This site on an alphaproteobacterial lysozyme poses a mixed chemical problem. Its helices and loops offer greasy and aromatic side chains, but scattered among them are charges and exposed backbone groups that need partners once water is displaced. A binder has to cover the former without stranding the latter. Every structure here is modelled, and every effect on binding comes from computation rather than experiment.

Target sequence: MVSLACIELVKKFEGCRLESYRCPANVPTVGWGHTGREVHDGLEISQAQADAWLMEDLLEAEKDVRFLVGKHPVSENQMSALTSFQFNTGKLAGSTLLRKVCEGDFDGASNEFSRWVHASGKVLPGLVRRRAAEAELFESEDV

Starting design, a 68-residue minibinder: QFDEDVVVEYLARRDGVADKAALRALVREAHARGGALLVRRAVVDGRPRHLLSLYDPDTDTEVGRLIQ

Folding the sequences together gives this model.
Amino acid sequence: MVSLACIELVKKFEGCRLESYRCPANVPTVGWGHTGREVHDGLEISQAQADAWLMEDLLEAEKDVRFLVGKHPVSENQMSALTSFQFNTGKLAGSTLLRKVCEGDFDGASNEFSRWVHASGKVLPGLVRRRAAEAELFESEDV
Amino acid sequence: QFDEDVVVEYLARRDGVADKAALRALVREAHARGGALLVRRAVVDGRPRHLLSLYDPDTDTEVGRLIQ
């Protein structure tokens, strides 16, 4: 199951919109950053649908992270941070972040998050803050 | 031990990439350079193909190669 820490982190950095809009990349988007073939201009959804799609999207991201890390040990907080990163970027596979996790270089892995702060050639302050929150979660001890 | 085969299988499955040897070579190069690999779809001469690129998140630059 996706952790509460992961859900809260993603909600902190994703706005929730119940009417579809186009993101800066001109992609139809709705709910908590949900995209896909079912999202078209003019779509309106309930809060319940937005939350359901968030859970589906986070479960898919977590499934991908679990596949990619395989049997390499990670903490629950590390899994949550990686799931948030995968949800937002989709780029964990083929990244130095993943390589360092699989090598057990957790300090090096934590430092990799801050590299992922660009959109359309620009550093976005929102991504800087988001990556910092993910790195902080990745570094944190369980409570 | 990093598992190149896991990453190759994941990307091949997720994005429908048939040329696993080309994918593995790019995964290996991305890891050696400390960068990342992006997989995108492209249409070339009316045929859907994949663009694999080595992406450097520090400079937001990429160098791509079309594959099937």
């Amino acid at each position: 199951m996706v952790s509460l820490a992961c859900i809260e982190l993603v909600k902190k950095f994703e706005g929730c919109r119940l009417e579809s809009y186009r993101c800066p990349a001109n992609v139809p988007t709705v709910g908590w950053g949900h995209t896909g073939r079912e999202v078209h201009d003019g779509l309106e959804i309930s809060q319940a649908q937005a939350d359901a799609w968030l859970m589906e999207d986070l479960l898919e991201a977590e499934k991908d992270v679990r596949f990619l890390v395989g049997k390499h040990p990670v903490s629950e907080n590390q899994m949550s941070a990686l799931t948030s990163f995968q949800f937002n970027t989709g780029k964990l596979a083929g990244s130095t972040l993943l390589r360092k996790v699989c090598e057990g270089d957790f300090d090096g892995a934590s430092n990799e998050f801050s590299r992922w702060v660009h959109a359309s050639g620009k550093v976005l302050p929102g991504l800087v803050r988001r990556r910092a929150a993910e790195a902080e979660l990745f570094e944190s001890e369980d409570v | 031990q990093f598992d190149e085969d896991v990453v190759v299988e994941y990307l091949a499955r997720r994005d429908g990439v048939a040329d696993k040897a080309a994918l593995r070579a790019l995964v290996r190069e991305a890891h050696a350079r400390g960068g990342a690999l992006l997989v995108r779809r492209a249409v070339v001469d009316g045929r859907p193909r994949h663009l694999l690129s080595l992406y450097d998140p520090d400079t937001d630059t990429e160098v791509g190669r079309l594959i099937q």

The binder's first helix lies against target F67, L68 and A93, its first strand meets target G94, and a later loop reaches target R115, W116 and H118. Each mutant is built on, and compared with, the working design, meaning the best so far. Edits always refer to the binder.

## Mutant 1

F2Y, L11Q, R13Q and R14P are expected to weaken binding greatly. Binder F2, near the N-terminus, packs against target L98, R99 and C102. In the first helix, L11 covers target A93, while R13 and R14 only graze the site. No reliable complex emerges, so the new contacts are unknown. Proline may disrupt the helix, and glutamine is a more polar cover for A93.

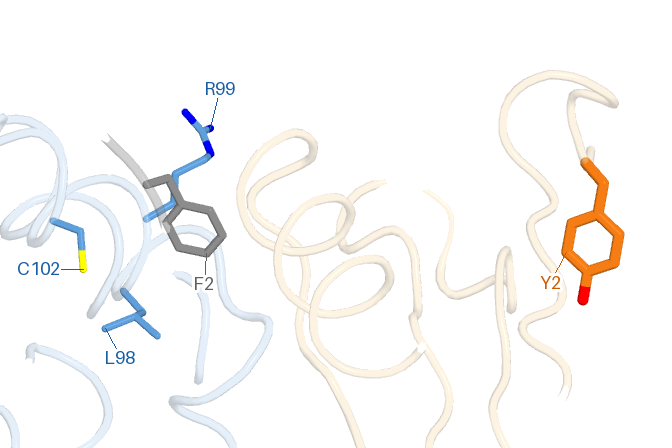
F2Y, overlaid on the earlier pose beside target L98, R99 and C102, with the old side chain gray, the new one orange and target residues blue. Throughout, dashed lines are the polar contacts of just the one model drawn; the description keeps to bonds found in a majority of the models.

## Mutant 2

With Y10L, R14Y, L37Q and L38A, the binder is expected to bind far less tightly. Binder Y10 hydrogen-bonds to target D64 and Q86 while packing against F67, L68 and A93. On the first strand, L37 pairs backbones with target G94 and L38 touches target K91. The mutant's placement is uncertain, but leucine cannot supply Y10's hydroxyl, which is one plausible cost.

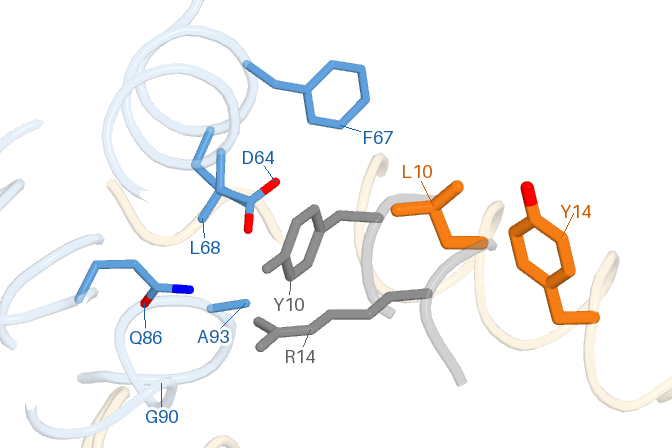
Y10L and R14Y, overlaid on the earlier pose near target D64, F67, L68 and Q86.

## Mutant 3

With H31Q, L37N and D58Y in place, the target is predicted to be engaged worse than by the working design. Binder H31, in the second helix, rests on target R99, and loop residue D58 forms a salt bridge with target R115. The new pose is unresolved. Tyrosine removes that charge pairing, and asparagine generally suits a strand less well than leucine.

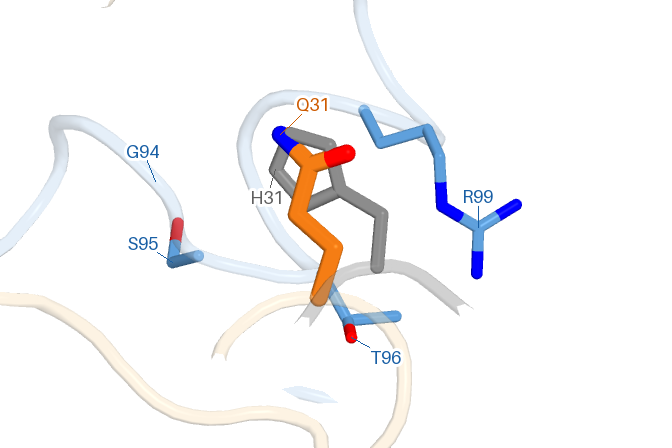
H31Q near target S95, T96 and R99.

## Mutant 4

The edits are Q1E, V7F and L38V, and predicted affinity falls sharply. Binder Q1 bonds to target H72 through backbone, which glutamate could also do. V7 in the first helix packs on target A93, where phenylalanine may be too bulky, and valine shortens position 38's reach toward target K91. There is no dependable pose to test either idea.

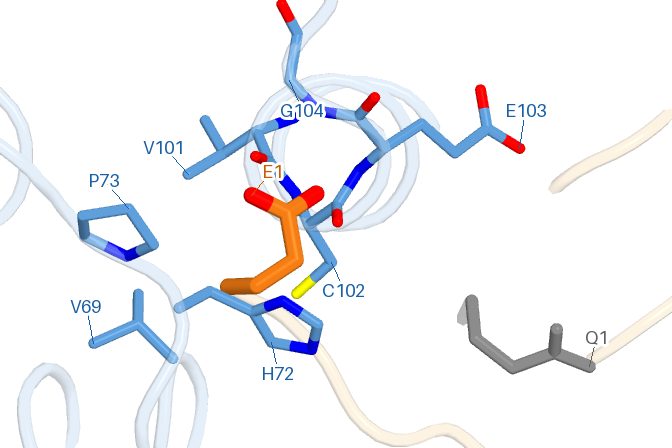
Q1E, overlaid on the earlier pose near target H72, C102 and E103.

## Mutant 5

L37N, Y55F and D56E are expected to weaken binding considerably. On the second strand, binder Y55 packs against target W116 and D56 pairs with target R115. Their edits preserve ring and charge, yet the mutant finds no settled position, and the old contacts do not say why. L37N recurs from mutant 3 but is never tested alone.

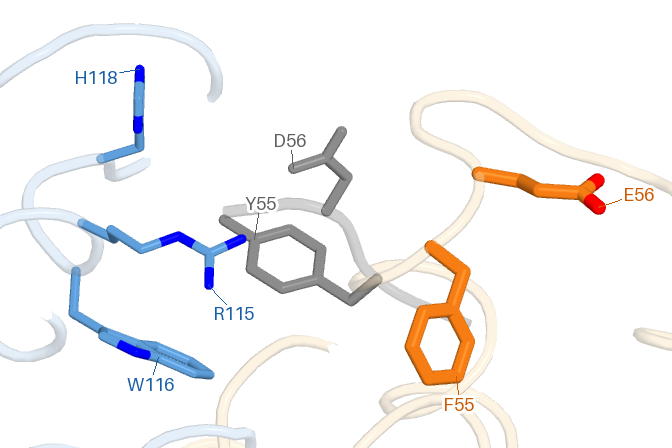
D56E and Y55F, overlaid on the earlier pose near target R115, W116 and H118.

## Mutant 6

With F2E, G34Y and P57Y, the binder is expected to bind much less tightly. Glutamate puts a charge where F2 meets the nonpolar target L98. Binder G34 makes backbone hydrogen bonds to target T96 and R115, and P57 nestles against target R115 and W116. The complex is poorly defined, perhaps because replacing glycine and proline reshapes both loops.

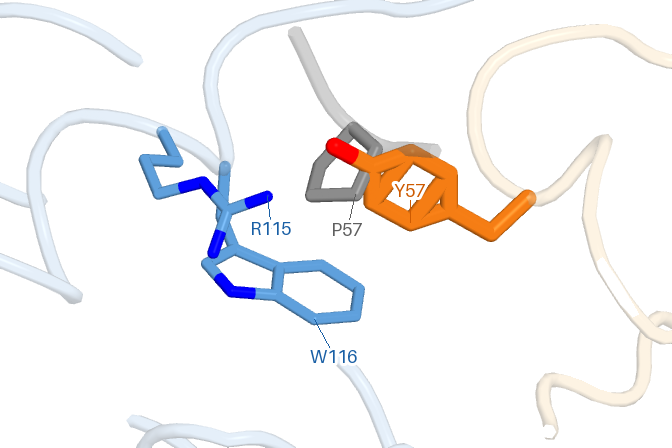
P57Y, overlaid on the earlier pose beside target R115 and W116.

## Mutant 7

With L11W, H31L, G35L and L37I in place, the target is predicted to be engaged far better than by the working design. Binder W11 extends its packing from target A93 to G94, L31 still rests on target R99, and I37 keeps the backbone pairing with G94. There are costs: loop residue 35 loses its hydrogen bonds to target T96, as does G34.

A broad indole suits a surface of small residues, and branched isoleucine favors strands. These may outweigh the lost bonds, though no single edit can take the credit. All four are carried forward.

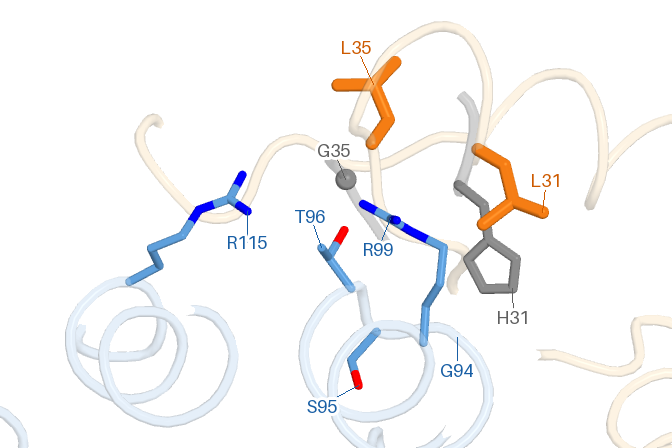
G35L and H31L near target G94, S95, T96 and R99.

## Mutant 8

Next come V7Y, Y10W, I37M and D58W, and predicted affinity drops steeply. No trustworthy pose results. Larger rings at binder positions 7 and 10 may crowd the helix around target A93. Tryptophan also lacks Y10's hydroxyl for target D64 and D58's charge for target R115.

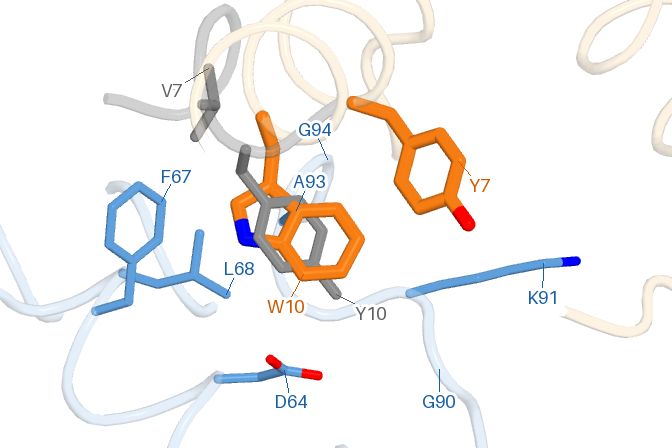
Y10W and V7Y near target D64, F67, L68 and A93.

## Mutant 9

R14H, Y55F, P57D and D58R are expected to weaken binding greatly. Binder position 14 trades a salt bridge with target D64 for a hydrogen bond, and F55 loses steady contact with target W116. D57 gains a salt bridge to target R115, but sits near the like-charged target E112 and drops P57's backbone bond to H118. R58 now sets a positive charge beside R115. Repulsion plausibly contributes, and the new salt bridge does not rescue the mutant.

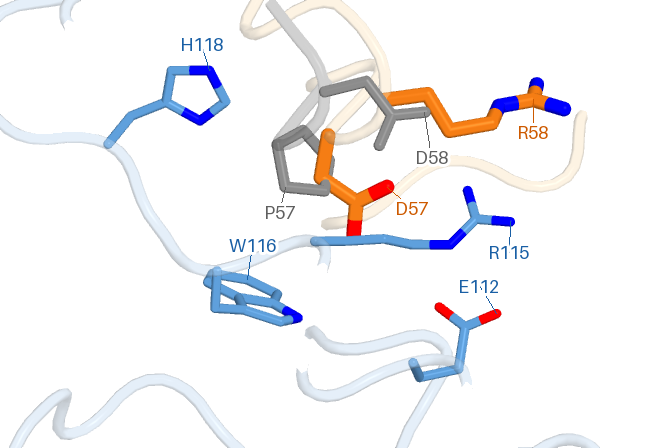
P57D and D58R among target E112, R115, W116 and H118.

## Mutant 10

With V7I, E9Y, Y10I and P57L, the binder is expected to bind far less tightly. Binder E9, in the first helix, only brushes target F67, so it has little contact to lose. The fit cannot be resolved, but isoleucine removes both ring and hydroxyl at position 10, and leucine removes proline's rigidity beside target W116.

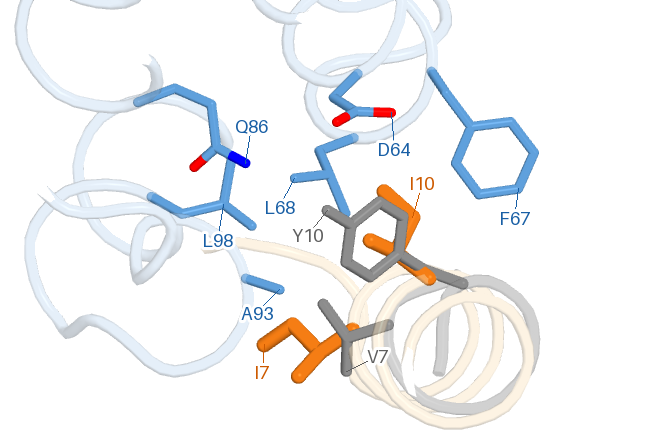
Y10I and V7I, overlaid on the earlier pose near target D64, F67, L68 and A93.

## Mutant 11

With E9M, A36E and Y55H in place, the target is predicted to be engaged much worse than by the working design. Binder A36, on the first strand, and Y55 both touch target W116. The mutant has no convincing placement. Surrounding that indole with a carboxylate and a smaller, more polar ring may be unfavorable.

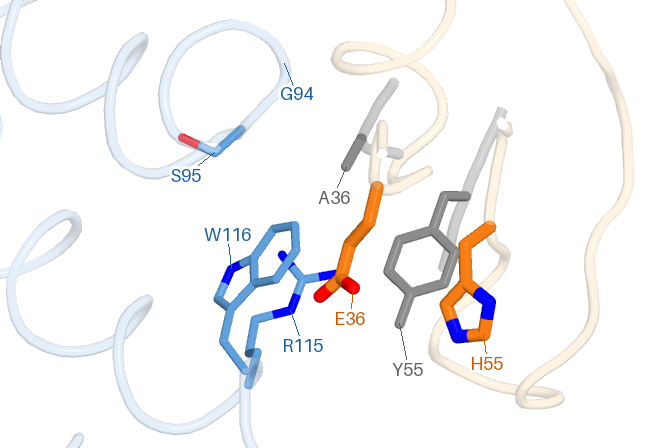
A36E and Y55H, overlaid on the earlier pose near target G94, S95 and W116.

## Mutant 12

This mutant carries V6Y, I37N and D58Y, and predicted affinity is much lower. Binder V6, in the first helix, fits against target F67 and L68, where tyrosine may lack room. The other edits again put asparagine in the strand and remove an acid facing target R115. With the pose in doubt, the cause remains open.

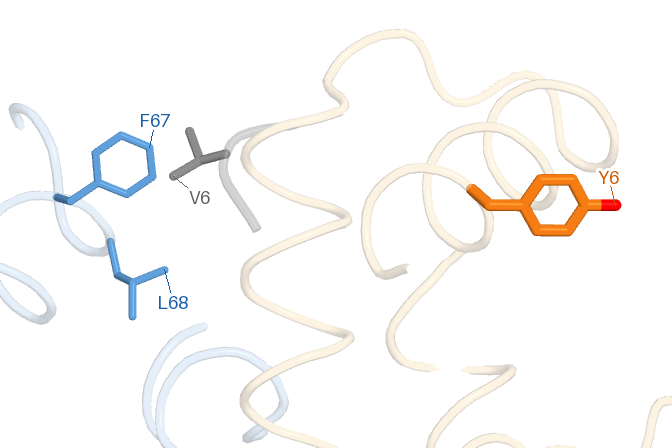
V6Y, overlaid on the earlier pose beside target F67 and L68.

## Mutant 13

F2Y, I37L and P57S are expected to weaken binding substantially, and no clear binding mode appears. Leucine at 37 is the starting residue and can pair with target G94. That leaves a hydroxyl near target L98 and a looser loop beside target W116 as suspects, although isoleucine's loss may also matter.

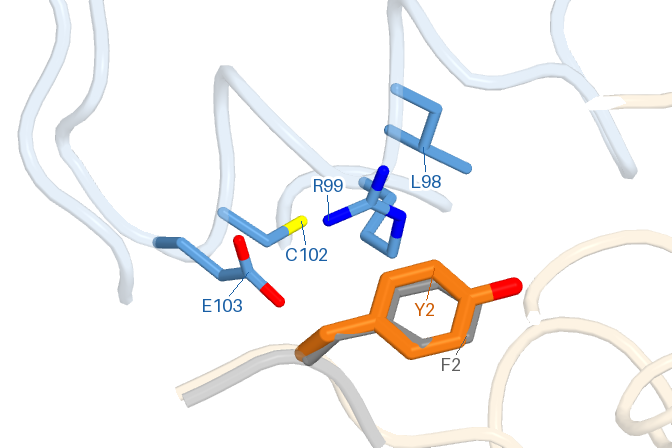
F2Y beside target L98, R99 and C102.

## Mutant 14

With F2L, L35F, Y55I and D56Y, the binder is expected to bind much less tightly. Binder L35 and D56 make only glancing contact in the working design. The other edits remove rings that pack on target L98 and W116. Aliphatic replacements may fit less well, though the model is too uncertain to show it.

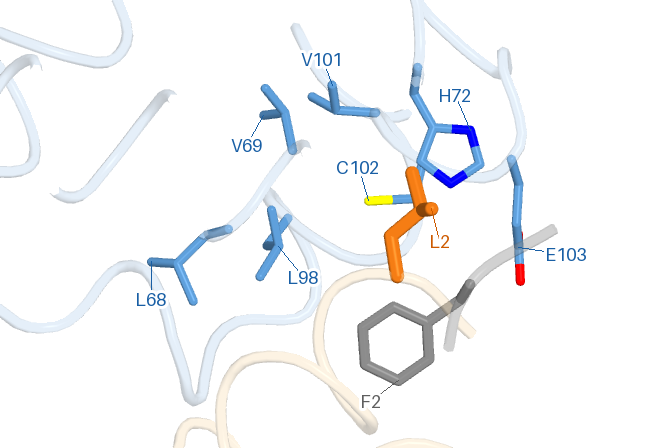
F2L, overlaid on the earlier pose near target L68, L98 and C102.

## Mutant 15

With Y10Q, R13K, A36L and I37S in place, the target is predicted to be engaged far worse than by the working design. No firm pose is found. Binder Y10 and R13 both pack on target F67, and their edits remove flat groups suited to an aromatic neighbor. Serine may also loosen the strand at target G94.

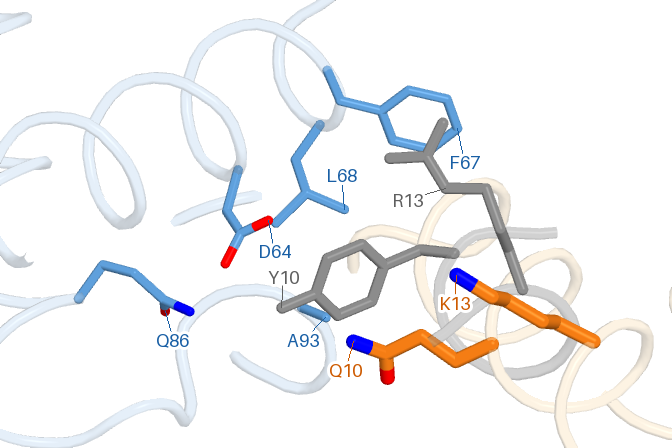
Y10Q and R13K, overlaid on the earlier pose near target D64, F67 and L68.

## Mutant 16

The edits are V6M, G34E, I37T and D58W, and predicted affinity declines markedly. Methionine lengthens the side chain facing target F67 and L68, glutamate restricts a glycine loop near target T96, and tryptophan removes the charge paired with target R115. Threonine keeps isoleucine's branching but adds polarity. The unresolved complex cannot separate these effects.

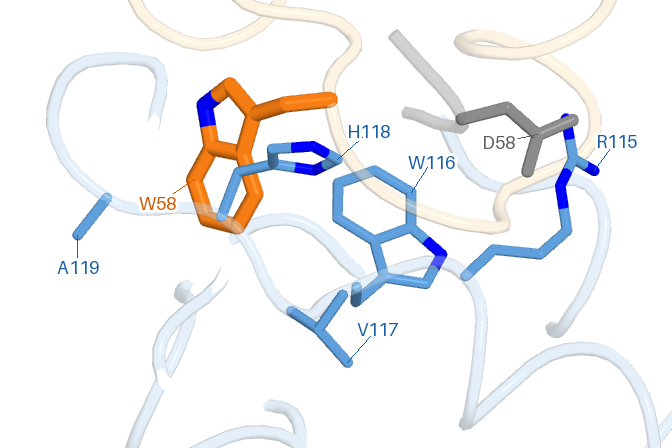
D58W, overlaid on the earlier pose near target R115, W116 and H118.

## Mutant 17

A36Y, L38S and V44I are expected to improve binding. All lie on the first strand. Where alanine touches only target W116, binder Y36 spans K91, G94, S95 and W116. S38 gives up contact with K91, and position 44 has no steady contact before or after. Elsewhere, binder L31 gains packing on target S95 and a backbone bond to R99, I37 adds packing on G94, and Y55 leaves W116.

The tyrosine appears to take over surface from L38 and Y55, though its effect is not isolated. All three edits join the working design.

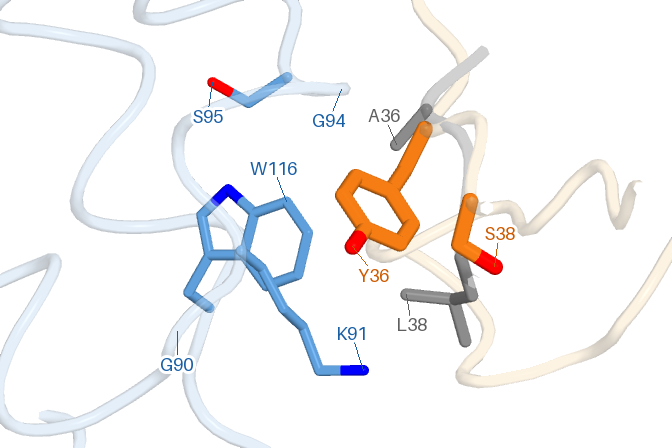
A36Y and L38S near target K91, G94, S95 and W116.

## Mutant 18

With L31H, I37R and T59D, the binder is expected to bind far less tightly, and its position becomes uncertain. Histidine restores the starting residue beside target R99, and loop residue T59 has no lasting target contact to lose. Arginine replaces the compact side chain on target G94 with a long, charged one, which may be hard to accommodate.

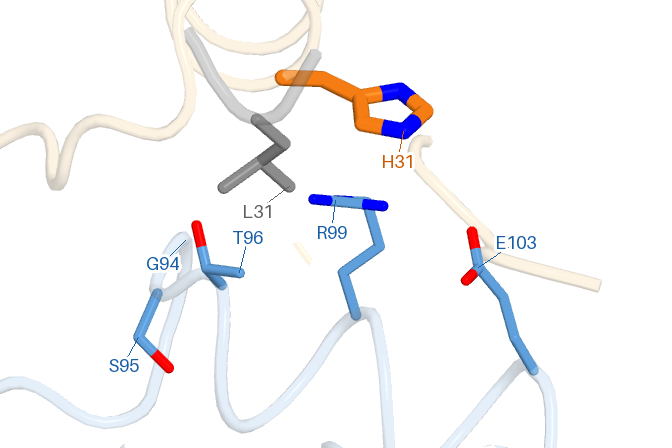
L31H near target S95, T96 and R99.

## What the predictions favor

The best design is mutant 17, which combines L11W, H31L, G35L, A36Y, L37I, L38S and V44I. Its interface is modelled with confidence, and it is predicted to bind far better than the start.

Final sequence: QFDEDVVVEYWARRDGVADKAALRALVREALARGLYISVRRAVIDGRPRHLLSLYDPDTDTEVGRLIQ

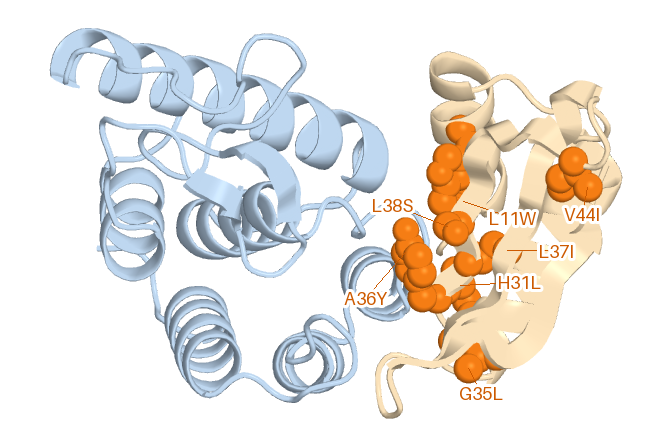
The final complex, with the target pale blue, the binder pale orange and side chains that differ from the start as orange spheres.

The predictions favor broad nonpolar cover over target A93, G94 and S95. On the binder, that means large aromatics at 11 and 36, leucine at 31 against target S95 and R99, and isoleucine at 37, whose backbone pairs with G94. Around this core, they favor keeping F2 on target L98 and C102, compact valines at 6 and 7, and Y10, with its ring on target F67 and L68 and its hydroxyl at D64. Target R115 is served by binder G34's backbone and the acids D56 and D58, with P57 against target W116 and D60 at H118 and G121.

Every mutant that replaces binder F2, Y10, P57 or D58, enlarges V6 or V7, or makes position 37 polar is predicted to bind worse. Because edits come in groups, these are cautions rather than proven requirements. The modelled contacts also argue against placing a positive charge beside target R115 or an acid close to target E112.